Changing a minibinder against a Paenibacillus DUF2653 family protein

A tryptophan on a strand near the target's N terminus is the landmark of this site, with tyrosines, a histidine and a pair of aspartates on helices nearby. The target is a DUF2653 family protein from Paenibacillus, or possibly one domain of it, and the binder is a 74-residue minibinder. Every structure and outcome here is a computed prediction, and nothing comes from an assay.

Target sequence: MKIWFAEQDVIDAACVYVAETYQVPIERLNAELRYDEGIGIRGTVEDREHSRLFDLSERDLVDGAVLYLSNYHSFDPRRLTVELQFDENEGVTAVVEKVEVSG

Starting binder: NNPPLLPPAKMSPKERFVRLGAMFEGISPSDPEYARVLASVTEEEAERAERALQAGDDAEFRRLFEEKLRRVRQ

This is the structural model for those sequences.
């Protein structure tokens, strides 16, 4: 079973990651997603009230997607695998699969 | 500047149903079809979908969303 994150879904996940990790109200957050050749997919989240920036690695974005699904849609975080993707037209997207936890 | 569309804690049952259903179908929340689907969902449909998801009945959740999507696309 596959779950497709459009760019806005990945943006929402990035904001969830920062809100959860640093206990910042999500309403204050803006995210920008980037692809940097040689480095890969990254994000920057801004707390508008405090002019504070959070740099997110690709792994942080993966963790954000897992948090988004587990916290708000009741998925088991141990059963999810995430692949981030970049396309010039679609932006940063993700595909998430449910997988079997070791048998 | 890309704020989240809705903070997840503020999503209504209808918004949760459509947001997750759209993710199963690969429909962007920026797609006009997303807005049309959201506008057509009833509270009863959203409650039924929520119960299916809480029961772990992914197949029923997807069936409900696919049925709604099919009617919107007619």
């Amino acid at each position: 079973m596959k779950i497709w994150f459009a760019e806005q879904d990945v943006i929402d996940a990035a904001c969830v990651y920062v809100a959860e990790t640093y206990q910042v109200p999500i309403e204050r957050l803006n995210a920008e997603l980037r692809y940097d050749e040689g480095i890969g997919i990254r994000g920057t989240v801004e707390d508008r009230e405090h002019s504070r920036l959070f740099d997110l690695s690709e792994r942080d974005l993966v963790d954000g997607a897992v948090l988004y699904l587990s916290n708000y849609h009741s998925f088991d975080p141990r059963r999810l695998t995430v692949e981030l993707q970049f396309d010039e037209n679609e932006g940063v997207t993700a595909v998430v699969e449910k997988v079997e936890v070791s048998g | 500047n890309n704020p989240p569309l809705l903070p997840p804690a503020k999503m209504s049952p209808k918004e949760r149903f459509v947001r997750l259903g759209a993710m199963f179908e690969g429909i962007s929340p920026s797609d006009p079809e997303y807005a049309r689907v959201l506008a057509s969902v009833t509270e009863e449909e959203a409650e039924r979908a929520e119960r299916a998801l809480q029961a772990g009945d992914d197949a029923e959740f997807r069936r409900l969303f696919e049925e709604k999507l099919r009617r919107v696309r007619q």

The starting binder meets the target mainly through its N-terminal loop and first helix. Each candidate makes one change to the incumbent, meaning the best design so far, and is compared with it.

1. P3R against the incumbent is predicted to be about equivalent. In the binder's N-terminal loop, Pro3 hydrogen-bonds through its backbone to target Gln8. Arginine keeps that bond and lies against target Arg48, which adds contact but brings like charges together. Binder Asn2 trades target Ile11 for Asn30 and loses a hydrogen bond to Ala31, while binder Arg62 reaches target Met1. Gains and costs may cancel, and proline stays.

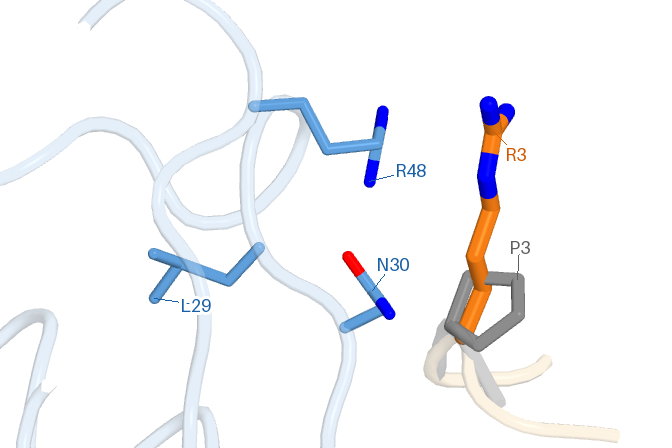
P3R beside target Leu29, Asn30 and Arg48, with the old side chain gray, the new one orange and target residues blue. Only one of the repeated predictions is pictured each time, with dashes for its possible hydrogen bonds; the text goes by what most predictions agree on, which may be fewer bonds.

2. R16V is predicted to destabilize the complex greatly. Binder Arg16, in the first helix, only grazes target Tyr72 and His73, and valine grazes just His73. Further off, binder Pro7 leaves target Glu27 and Pro8 leaves Val16. So little direct contact hardly explains the drop. Valine branches next to the backbone and suits helices poorly, so it may disturb the binder's own shape.

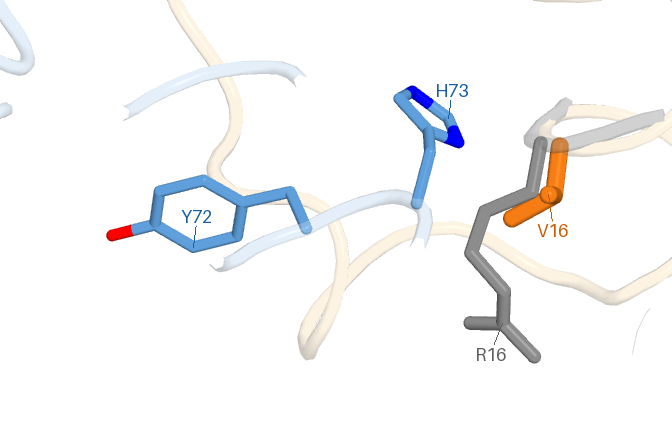
R16V with target Tyr72 and His73.

3. With P8F, the predicted binding advantage goes to the incumbent. Pro8, in the binder's loop, rests on target Val16, Tyr68 and Tyr72. Phenylalanine keeps the tyrosines but loses Val16. An aromatic ring is a plausible partner for tyrosine, but the compact proline probably fits better and restrains the loop.

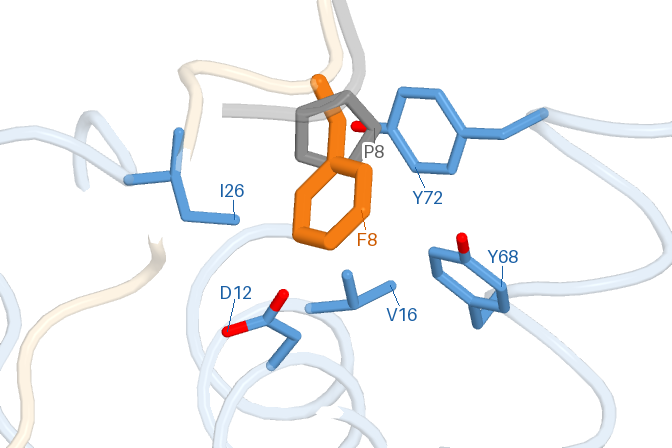
P8F among target Asp12, Val16, Ile26, Tyr68 and Tyr72.

4. The computed consequence of L5V is weakened binding. Binder Leu5 lies against target Gln8 while its backbone hydrogen-bonds to Asp12. Valine still meets Gln8, but the bond goes, and binder Pro4 and Pro7 lose target Ile26 and Glu27 respectively. Although binder Lys10 gains contact with Glu27, the shorter side chain seems to seat the loop less well.

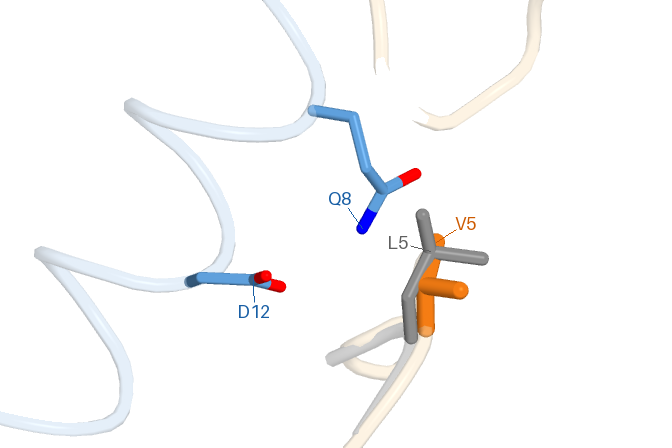
L5V with target Gln8 and Asp12.

5. Mutant R16A shows enhanced binding in the prediction. Alanine, like valine, only brushes target His73, and the differences lie in the loop. Binder Asn1 now contacts target Asn30 and hydrogen-bonds to Glu46, and binder Leu6 settles on target Asp12. In exchange, Pro7 loses its packing on target Ile26 and Glu27, and Asn2 loses a bond to Ala31. Alanine may help by shedding bulk while still favoring a helix, which valine does not. This becomes the incumbent.

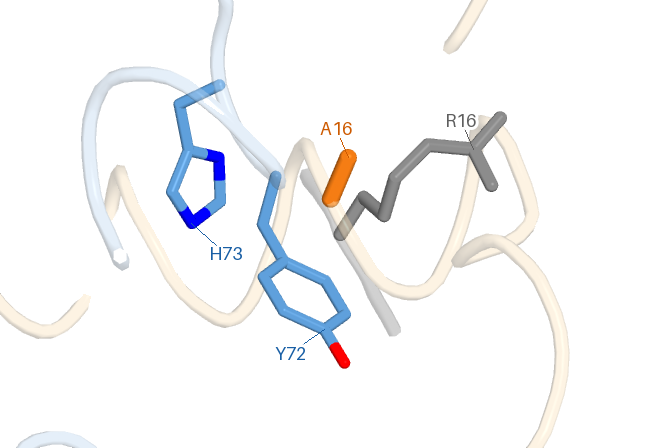
R16A with target Tyr72 and His73.

6. Compared with the new incumbent, L6I is predicted to be far weaker. Leu6 of the binder's loop nestles among target Asp12, Ile26, Tyr68 and Tyr72, whereas isoleucine manages only a faint touch on Asp12. Binder Met11 also loses target Tyr68. The two side chains are equally large and similarly greasy, so the likely issue is shape, with leucine's more distant branch point reaching the patch better.

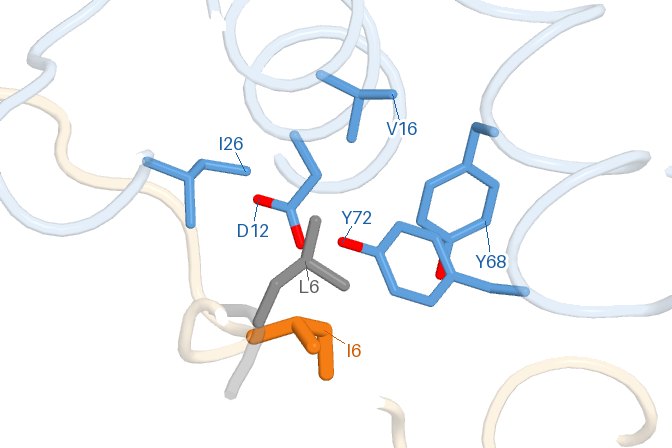
L6I among target Asp12, Val16, Ile26, Tyr68 and Tyr72.

7. S30E leaves the modelled complex about as stable as before. Binder Ser30, in a loop after the first helix, hardly reaches target Gln8, and the longer glutamate rests against it. Binder Asn1 loses its bond to target Glu46 as Asn2 regains one to Ala31. Extra contact at this edge apparently buys little, and serine stays.

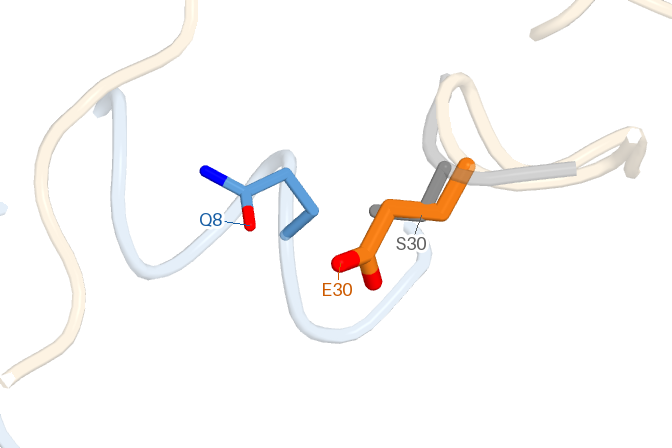
S30E with target Gln8.

8. For F24E, the incumbent holds a large advantage in predicted binding. From the binder's first helix, Phe24 covers target Met1 and Ile3. Glutamate keeps only Met1, and binder Leu6 slips off target Asp12 and Ile26. Binder Leu20 picks up Ile3, evidently without compensating. A carboxylate is probably a poor replacement for a ring on this nonpolar surface.

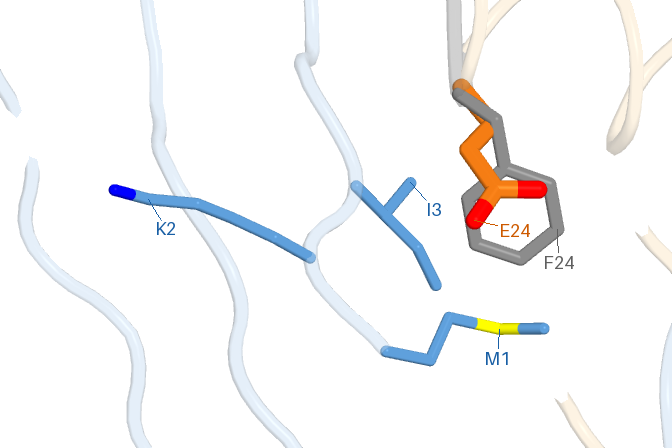
F24E with target Met1, Lys2 and Ile3.

9. L20R brings sharply weakened binding in the model. Binder Leu20, a helical turn before Phe24, sits against target His73 and Phe75. Arginine keeps His73 and even hydrogen-bonds to its backbone, but loses Phe75, while binder Leu6 and Met11 both leave target Tyr72. The new polar bond seems not to repay the lost hydrophobic contact.

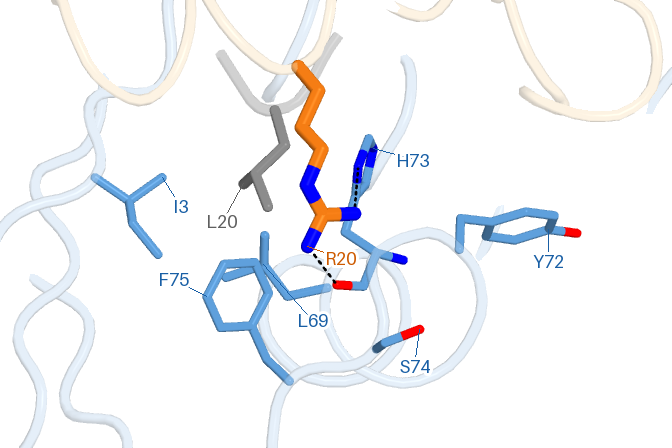
L20R among target Ile3, Leu69, Tyr72, His73, Ser74 and Phe75.

10. In mutant N1R, computed binding is greatly diminished. Asn1, at the binder's tip, contacts target Asn30 and hydrogen-bonds to Glu46. Arginine keeps Asn30, loses the bond and puts its charge near target Arg48, and binder Leu6 comes off target Ile26. The Glu46 bond also disappears in the S30E tie, so repulsion or a displaced loop is the likelier cause.

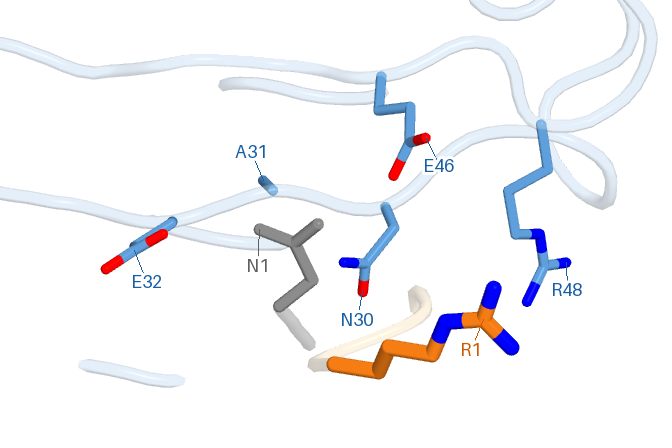
N1R with target Asn30, Ala31, Glu32, Glu46 and Arg48.

11. M23W comes out far weaker than the incumbent in the prediction. Met23, in the binder's first helix, fits among target Ile3, Phe5, Asp9 and Tyr68 and makes a backbone-to-backbone hydrogen bond with Trp4. The variant cannot be placed reliably on the target, so its contacts are unknown. A space that suits flexible methionine may be too tight for a rigid double ring.

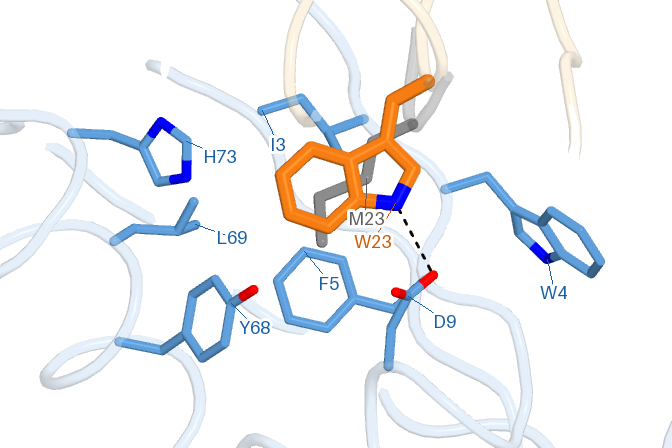
M23W with target Ile3, Trp4, Phe5, Asp9, Tyr68, Leu69 and His73.

12. P7A is expected to destabilize the complex. At this position in the binder's loop, proline and alanine both merely skim target Ile26 and Tyr72, so direct contacts do not explain the result. Proline may instead stiffen the backbone next to Leu6.

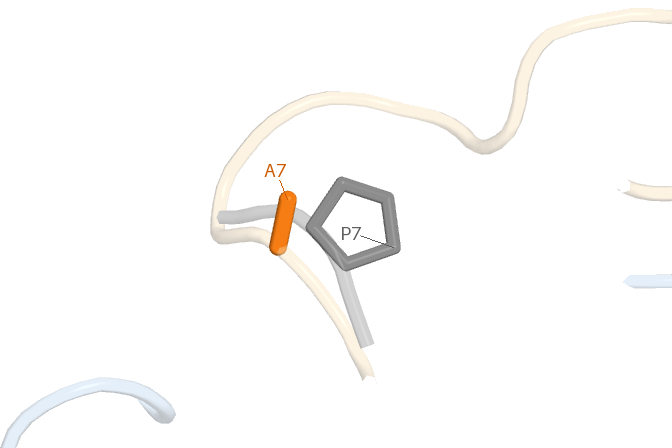
P7A, with no target residue near enough to be drawn.

13. With L5A, predicted binding favors the incumbent by a wide margin. Alanine gives up leucine's packing on target Gln8 and the backbone bond to Asp12, leaving only slight contact with either. Binder Asn1 also loses target Asn30 and Glu46. Valine costs less than alanine here, suggesting that the loop needs enough side chain to anchor it.

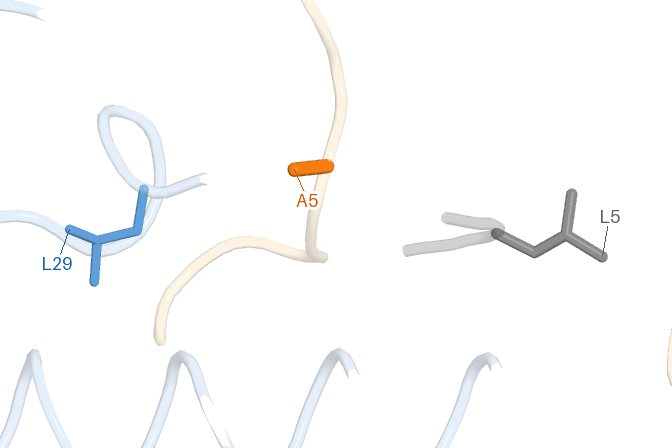
L5A with target Leu29, showing the old binder laid onto the new pose.

14. P3R, now made alongside Ala16, gives strengthened binding in the prediction. As before, arginine keeps the backbone bond to target Gln8 and lies against Arg48 despite their like charges. Binder Asn1 loses its bond to target Glu46. These contacts do not show why the earlier tie becomes a gain, though the loop may sit differently once Ala16 is present. This is the new incumbent, carrying both changes.

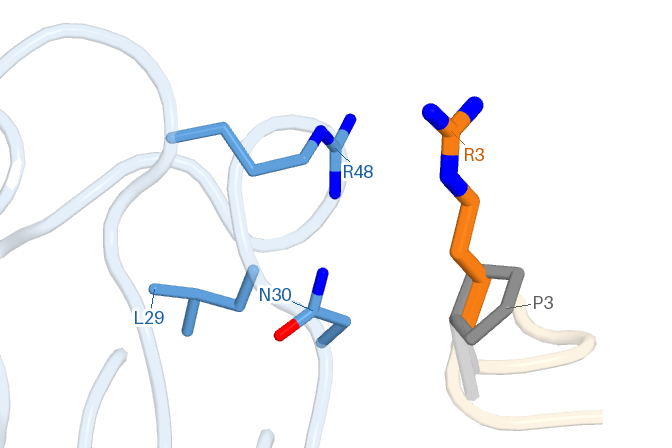
P3R with target Leu29, Asn30 and Arg48.

15. Mutant R19F has severely diminished binding in the model. Arg19, in the binder's first helix, forms salt bridges with target Asp9 and Asp12 and leans on His73. Phenylalanine yields no trustworthy pose. It cannot pair with the aspartates, and leaving their charges against a nonpolar ring would probably be costly.

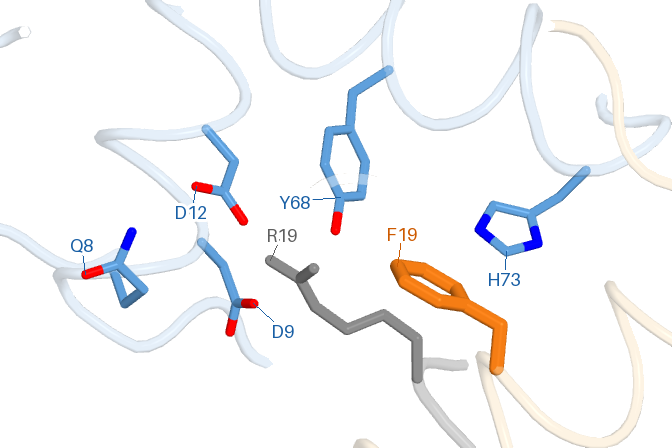
R19F with target Gln8, Asp9, Asp12, Tyr68 and His73.

16. R3V is predicted to be weaker than the incumbent. Valine preserves the binder's backbone bond to target Gln8 but no longer reaches Arg48. Removing the like charge brings no net benefit, which suggests that the long side chain's contact is worth more than the repulsion costs. Arginine stays.

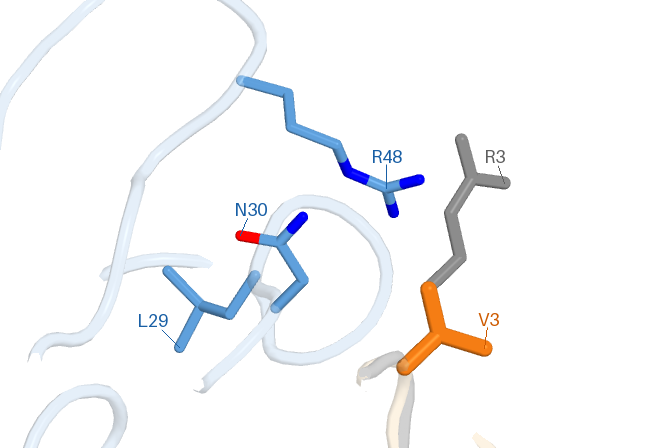
R3V with target Leu29, Asn30 and Arg48.

The best design overall is candidate 14, which carries R16A and P3R. It is predicted to bind far better than the starting binder, and its interface is modelled with confidence.

Final binder: NNRPLLPPAKMSPKEAFVRLGAMFEGISPSDPEYARVLASVTEEEAERAERALQAGDDAEFRRLFEEKLRRVRQ

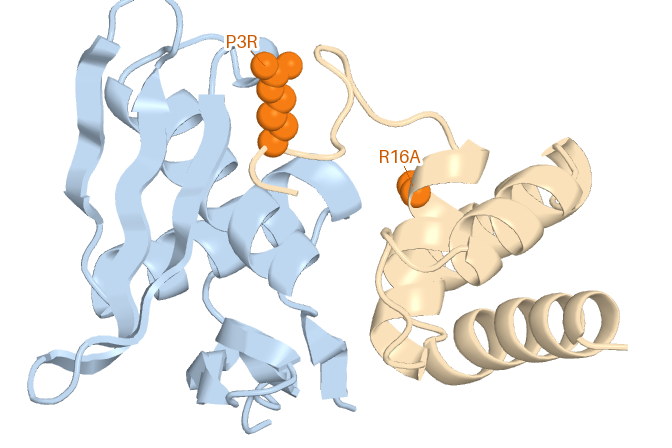
The whole final complex, with the target pale blue, the binder pale orange and the side chains that differ from the start as orange spheres.

For this target, the predictions favor a helix that matches both charge and nonpolar shape. Binder Arg19 pairs with target Asp9 and Asp12, Leu20 covers His73 and Phe75, flexible Met23 fits beside Ile3, Phe5 and Tyr68, and Phe24 covers Met1 and Ile3. They disfavor removing the charge at 19, adding one at 20 or 24, or putting a bulky ring at 23. Position 16 does best with small, helix-friendly alanine and poorly with valine.

In the binder's loop, the predictions favor leucine at 5 for target Gln8 and Asp12, leucine at 6 for Ile26 and the tyrosines, and proline at 7 and 8. Shortening Leu5 or moving the branch of Leu6 is best avoided. Arginine near target Arg48 is favored at position 3 when Ala16 is present, but disfavored at position 1. Binder Pro4, Met11, Pro29 and Asp58 also contact the target, the last through a salt bridge to Lys98, but their preferences remain untested.